A phenylalanine sits midway along a strand of the target, a thioredoxin-like domain-containing protein from Flavobacteriaceae, with an arginine and a glutamate nearby. Our 86-residue minibinder lies along that strand and sets a helix beside it. All structures and outcomes here are computed, with each effect reflecting how a predicted interface is rated rather than any measurement.

Target: MKQLFLVLFFIFSVQGNSQQLQTYSFEQVEQLVGKNPRPILLYFYTDWCRYCKMLQKSTFKDSKVIEKLNKYYYVIFFKGDSTETIHHLHQKFKFVPTGIKSGYHEVVYHYLGKRQEIYPTIIFLDEHFKEILFLQSYLSSEELLEIL

Starting binder: QDDDDEDIRLVLRLPDRAKDRDKDKDKDKDKDKDPYYFTNADIPPGADPRLQLRFLRVLLRRVDDPESRRELRKARRVLERRERRQ

Predicted complex (target, then binder):
């Protein structure tokens, strides 16, 4: 009786939560693309970025955006001032402090290349982490749906 | 021609949507009050040109700067040629 309720509850919870955007780490996507290749949406943000707040409250909350991204993409949200060490592409990417409350993350600069550190940064990657599109601007849900 | 092998690297002048829609008039007179800003929009070769063309159509609707629009139309022509060869 308890195990049957637990299984039914999990099924309902997944179905009732279908509108939540699924995000992954860099390491998780590396594993996933080996089994089931998909393009990747890589999103760099900060907590004080105005356009980032707009994306997170509108574009990435749109039910049609969430449905398409969950079904056809692997999505990575990465905070530009994260202190997390990232193991990716057989490399170790670290946060590099430049002061008490300042610094940069090496994985962000890896994908920026020669471009300026501007947020938001939205990058579409193929299943090999090669760049398809690069944009440092806001996208509305309608605009993003047209690209997807 | 030879443009199929080149990265399309665009620096576009875009209107600032957040400032146009912000009714809360922040009295800060900082540099971010310019109604336009420049941004990078880059399209490397060898990827799916159909997705890249949809991206350009979105940008062409947003951009009103004549120079930025000319660059976007040039980029669209390059991608249309790449698509035809696929």
């Amino acid at each position: 009786m308890k195990q049957l309720f637990l299984v039914l509850f999990f099924i309902f919870s997944v179905q009732g939560n279908s509108q939540q955007l699924q995000t992954y780490s860099f390491e998780q996507v590396e594993q996933l693309v080996g089994k089931n290749p998909r393009p990747i949406l890589l999103y760099f943000y900060t907590d004080w970025c105005r356009y980032c707040k707009m994306l997170q409250k509108s574009t990435f909350k749109d039910s049609k955006v969430i449905e398409k991204l969950n079904k056809y993409y692997y999505v990575i949200f990465f905070k530009g001032d994260s202190t997390e060490t990232i193991h990716h592409l057989h490399q170790k990417f670290k946060f590099v402090p430049t002061g008490i409350k300042s610094g940069y993350h090496e994985v962000v600069y890896h994908y920026l290349g020669k471009r300026q550190e501007i947020y938001p940064t939205i990058i579409f990657l193929d299943e090999h982490f090669k760049e398809i599109l690069f944009l440092q601007s806001y996208l509305s849900s309608e605009e993003l749906l047209e690209i997807l | 021609q030879d443009d199929d092998d080149e990265d399309i690297r665009l620096v576009l002048r875009l209107p600032d949507r957040a400032k146009d829609r912000d009714k809360d008039k922040d009295k800060d007179k900082d540099k971010d009050k310019d109604p336009y800003y420049f941004t990078n929009a880059d399209i490397p070769p060898g990827a799916d040109p159909r997705l890249q063309l949809r991206f350009l159509r979105v940008l062409l609707r947003r951009v009103d700067d004549p120079e930025s629009r000319r660059e976007l139309r040039k980029a669209r022509r390059v991608l249309e040629r790449r698509e035809r060869r696929q």

Mutations are always in the binder, and the starting design is our first lead.

## Mutant 1: T39V

As a result of T39V, predicted affinity increases. On the binder's second strand, T39 hydrogen-bonds to the backbone of target Q136, whereas valine rests against target S137. Binder L51 also reaches target F124, although some contacts with target Y51 and F134 go. Valine keeps threonine's branched shape, so this spot probably prefers a nonpolar group. This becomes the current lead.

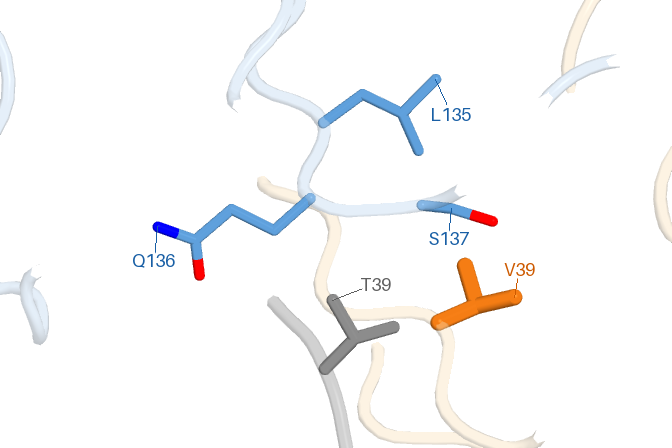
T39V beside target L135, Q136 and S137, with the old side chain gray, the new one orange and the target blue. Here and below, any dashes link polar atoms that lie close in one sampled model; a bond that most other predictions lack is treated as absent in the text.

## Mutant 2: K33F, L51F, F55N, R62E

This variant is predicted to bind far more weakly than the current lead, and it finds no reliable placement. In the lead's second helix, L51 and F55 cover a hydrophobic patch around target L133 and I147, and R62 pairs with target E143; loop residue K33 has no lasting partner. Crowding, lost hydrophobic cover and charge repulsion are all plausible, but we cannot separate them.

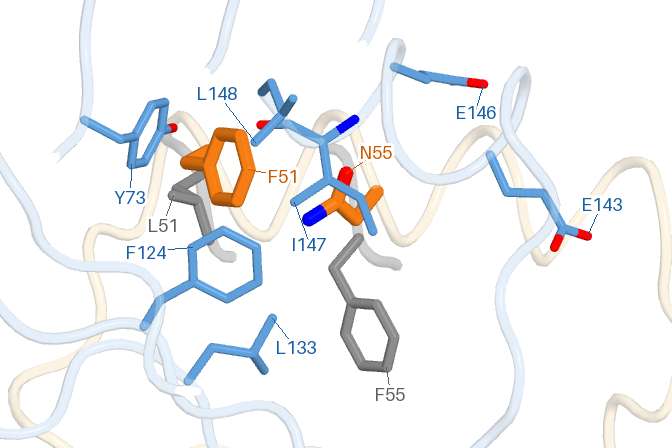
L51F and F55N overlaid on the earlier pose, near target F124, L133 and I147.

## Mutant 3: A41V

Set against the current lead, A41V comes out far worse in the prediction. Either side chain only grazes target F134 and L135, but the neighboring N40 loses its backbone hydrogen bond to target Q136. I suspect the extra bulk disturbs the strand pairing.

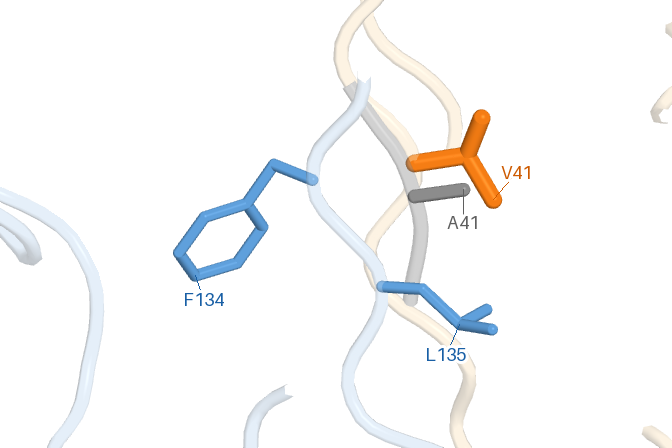
A41V beside target F134 and L135.

## Mutant 4: D30E

D30E appears to have no effect on predicted binding. Neither acid holds a contact with the target from this loop, and we keep the current lead.

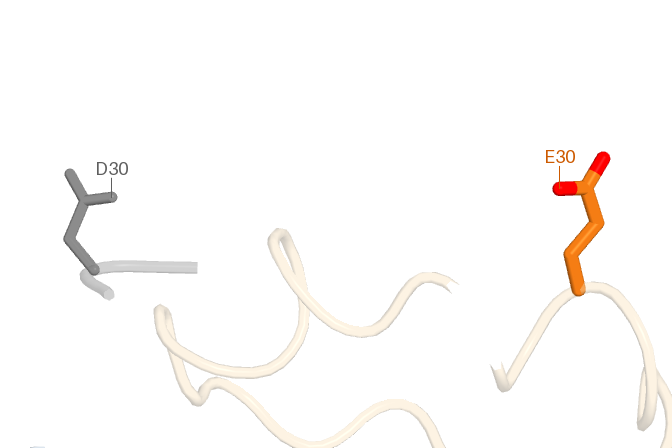
D30E, with the old binder overlaid on the new pose and no target residue close enough to draw.

## Mutant 5: P35I

With P35I, predicted affinity decreases. Neither residue engages the target, so contacts do not explain it. Proline may restrain the loop leading into the second strand.

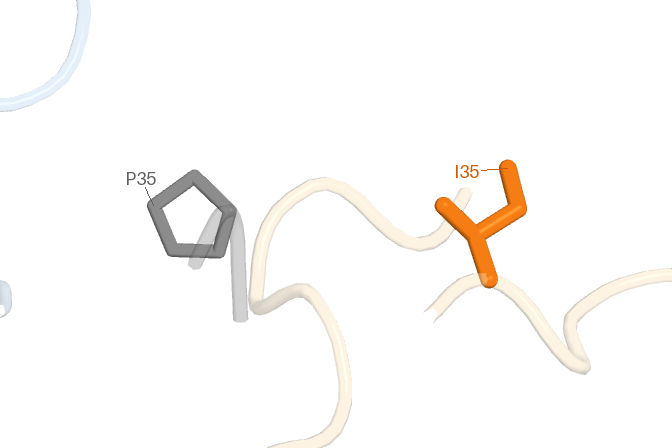
P35I, with the old binder overlaid on the new pose and no target residue nearby.

## Mutant 6: P35N, N40T, A47N, R54T

This variant is modelled as a far weaker binder than the current lead. T40 keeps the backbone bond to target Q136, and position 35 stays uninvolved. However, N47 gives up alanine's contact with target I132, and T54 loses arginine's hydrogen bonds to the backbone of target E146 and I147. Those losses may add to the cost of removing the proline.

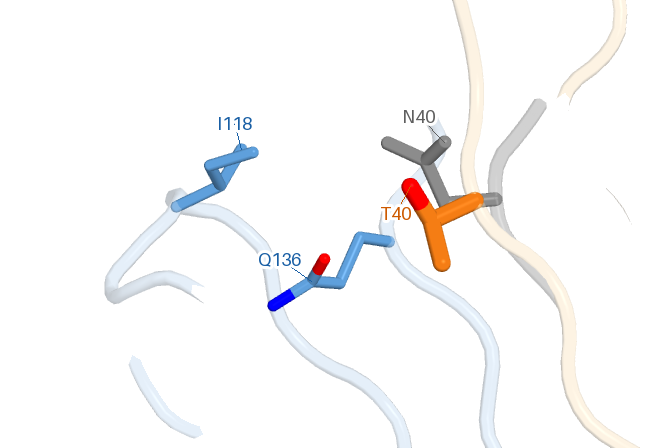
N40T near target I118 and Q136.

## Mutant 7: P35G

P35G also compares unfavorably with the current lead in the model. Glycine makes no lasting target contact either. With both a bulky and a minimal replacement doing worse, proline's rigidity looks like the useful property.

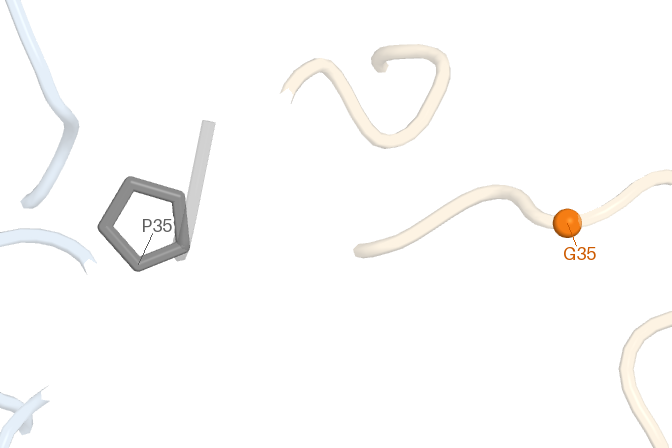
P35G, with the old binder overlaid on the new pose and no target residue in range.

## Mutant 8: D16V, F38L, D42V, V58I

Together, these mutations appear to improve predicted binding. On the strand, V42 surrenders aspartate's salt bridge to target R115 but keeps its backbone bond and side-chain contact with target F134. In the helix, I58 adds target I147 to valine's contacts with E143 and E146. V16 and L38 merely brush the target, while binder R17, K19 and D20 pick up target S140, E142 and Y138, respectively. This comparison cannot assign credit, but the combination becomes the current lead.

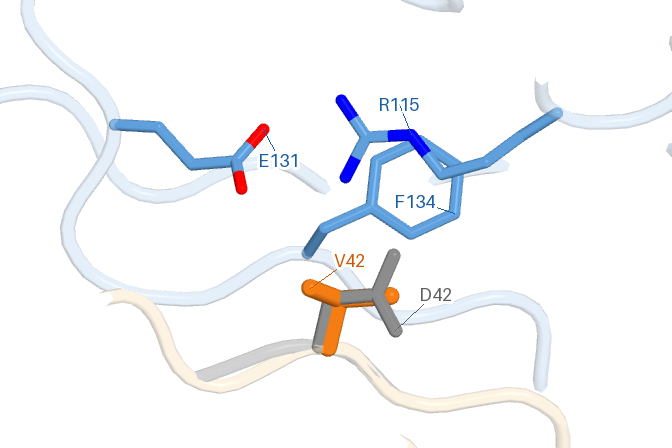
D42V among target R115, E131 and F134.

## Mutant 9: K19E

After K19E, predicted affinity holds. The first helix loses its salt bridge to target E142, but binder R17 takes over that partner, which may compensate. The current lead stays.

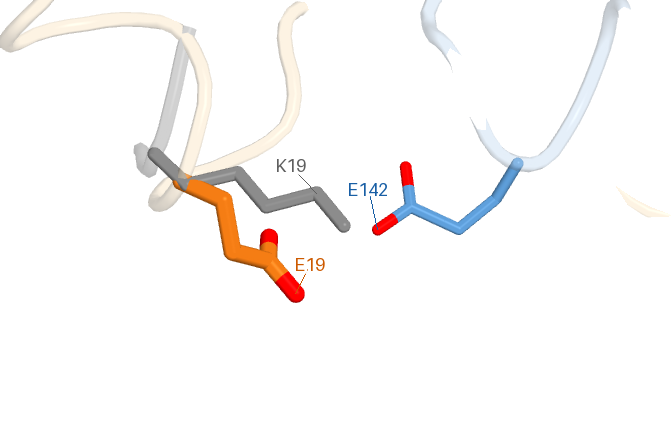
K19E near target E142.

## Mutant 10: A41V

In this newer background, the A41V variant is expected to bind far more weakly than the current lead. Valine again only skims target F134 and L135, while the contacts of binder R17, K19 and D20 disappear. A tight fit here may set how the rest of the binder sits.

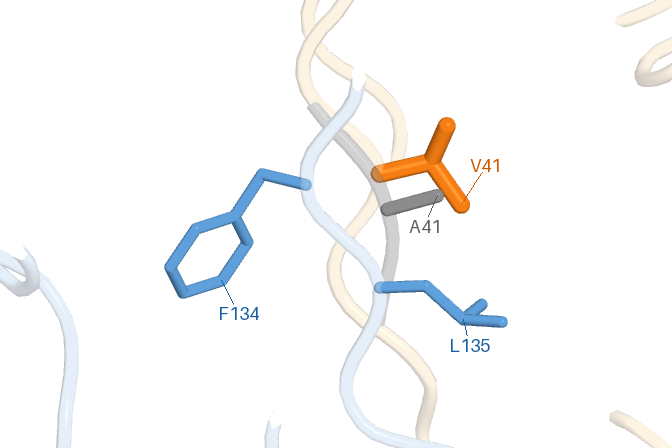
A41V next to target F134 and L135.

## Mutant 11: D30F, P44R, I58S, R62T

Relative to the current lead, this set is computed to be far worse. Loop residue P44 lies against target E131 and I132; arginine pairs with E131 but leaves I132 and approaches the like-charged target R115. S58 loses target I147, T62 loses the salt bridge to target E143, and F30 finds no partner. The new ion pair apparently cannot offset the combined damage.

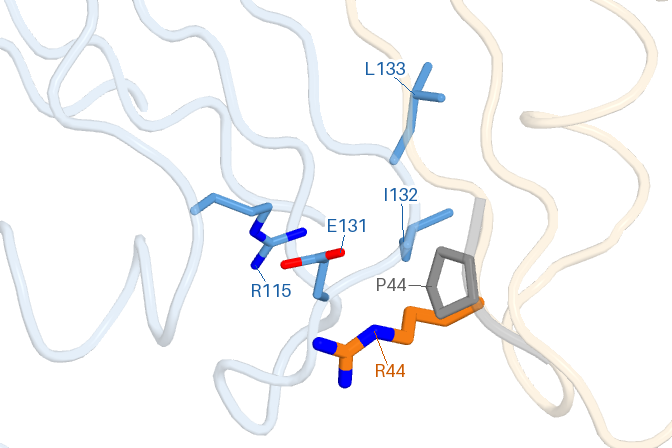
P44R near target R115, E131, I132 and L133.

## Mutant 12: R9Y, Y37N, V39A, R54K

These mutations appear to impair predicted binding severely. N37 abandons tyrosine's contacts with target Y51 and Y138, A39 hardly reaches target S137, and Y9 loses arginine's faint contact with target R115. K54 keeps the charge but loses the hydrogen bonds to the backbone of target E146 and I147, which a guanidinium group is probably better shaped to make. Any of these could contribute.

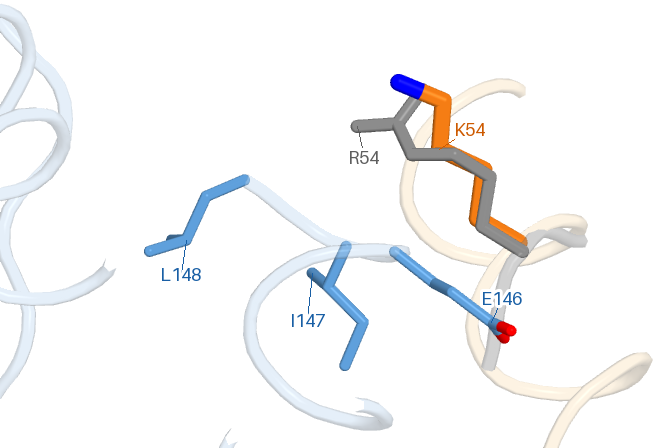
R54K beside target E146, I147 and L148.

## Mutant 13: V42D

As a result of the reversion V42D, predicted affinity decreases. Aspartate regains the salt bridge to target R115 and keeps the contacts with F134, but sits close to the negative target E131. Valine avoids that repulsion and suits both a strand and an aromatic neighbor, so it likely supplies part of mutant 8's gain.

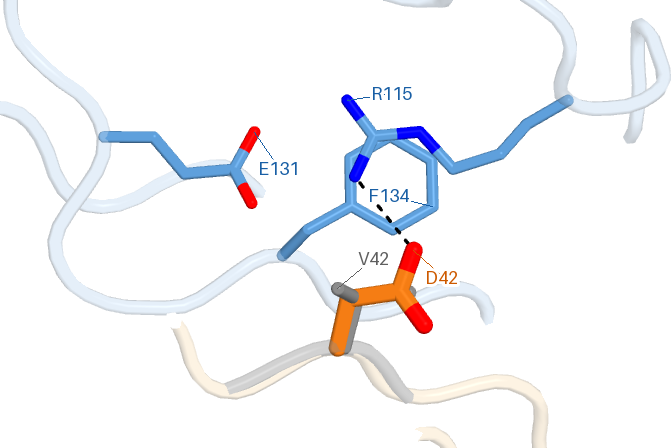
V42D among target R115, E131 and F134.

## Mutant 14: Q1N, K19A, D30E, A41V

This variant is a far weaker binder than the current lead, by prediction. Positions 1 and 30 stay clear of the target, A19 drops the bridge to target E142, and V41 again grazes target F134 and L135. Since D30E and another change at position 19 were tolerated singly, A41V is the likely cause.

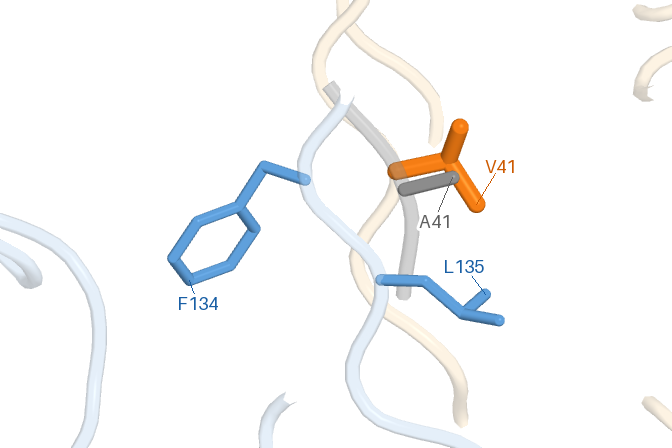
A41V alongside target F134 and L135.

## Mutant 15: R17I, D30M, N40L, L51S

Against the current lead, this combination is modelled as far worse, with no dependable binding arrangement. In the lead, R17 and the N40 side chain hydrogen-bond to target S140 and Q136, respectively, and D30 is uninvolved. L51 nestles among target F124, I132, L133 and I147. A small polar serine seems a poor substitute there, though it is not tested alone.

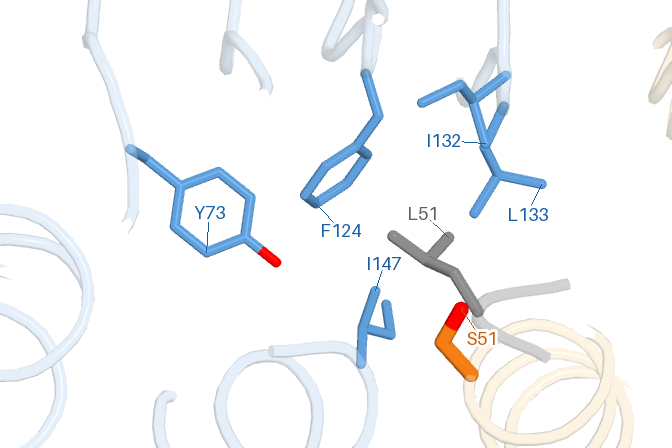
L51S near target F124, I132, L133 and I147.

## Mutant 16: Y37H

Y37H appears to impair predicted binding. Tyrosine lies against target Y51 and Y138 and hydrogen-bonds to the latter's backbone, whereas histidine only brushes target Y51 and S137. Like asparagine earlier, it is probably too short to span the site.

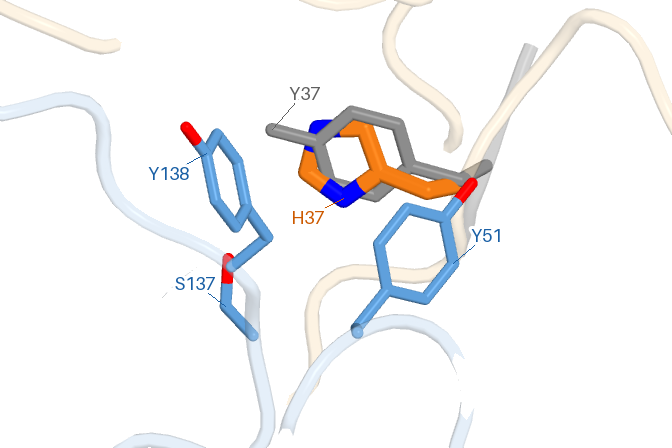
Y37H near target Y51, S137 and Y138.

## Mutant 17: D30N, N40F, A41V, F55M

With these mutations, predicted affinity falls sharply. F40 leans on target R115 and loses asparagine's backbone and side-chain bonds to target Q136. M55 retains phenylalanine's contacts with target L133, L135 and I147, N30 remains free, and V41 makes only glancing contact. A41V alone could account for the drop, so we cannot judge the others.

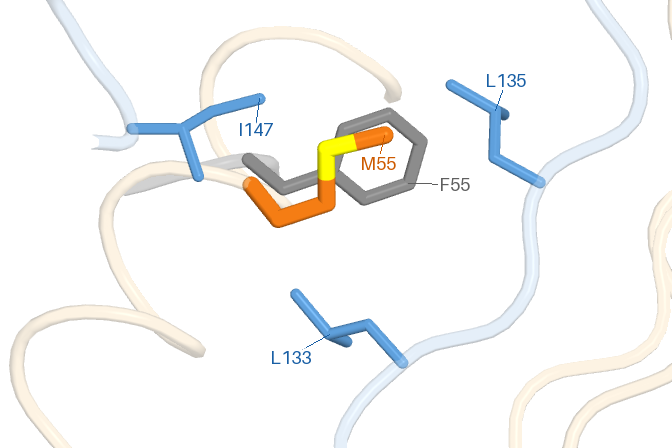
F55M against target L133, L135 and I147.

## What this target wants

The best design is mutant 8, which carries T39V, D16V, F38L, D42V and V58I and is predicted to bind far better than the start, with a confidently modelled interface.

Final binder: QDDDDEDIRLVLRLPVRAKDRDKDKDKDKDKDKDPYYLVNAVIPPGADPRLQLRFLRILLRRVDDPESRRELRKARRVLERRERRQ

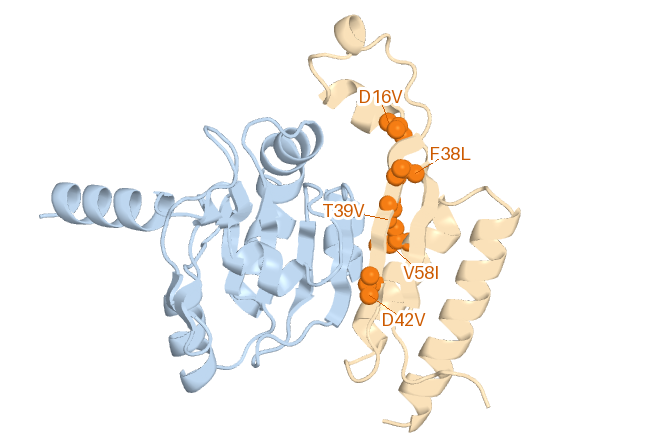
The final complex, with the target pale blue, the binder pale orange and the side chains that differ from the start as orange spheres.

The predictions favor a binder strand paired through N40 and V42 with the backbone of target Q136 and F134. Single mutations give the clearest guidance: proline at 35, a full-length tyrosine at 37, valine at 39 and 42, and a small alanine at 41.

Less directly, they favor nonpolar L51, F55 and I58 over the target's L133, L135 and I147 patch, with P44 and A47 against target I132. Around that core, binder R54 caps the end of the target helix, R57 and R61 pair with target E146, and R62 pairs with target E143. Positions 19 and 30 tolerate the single changes tried.

Above all, the predictions argue against extra bulk at 41. They also disfavor an acid at 42, replacing the proline at 35 and, more tentatively, polar residues in the hydrophobic patch.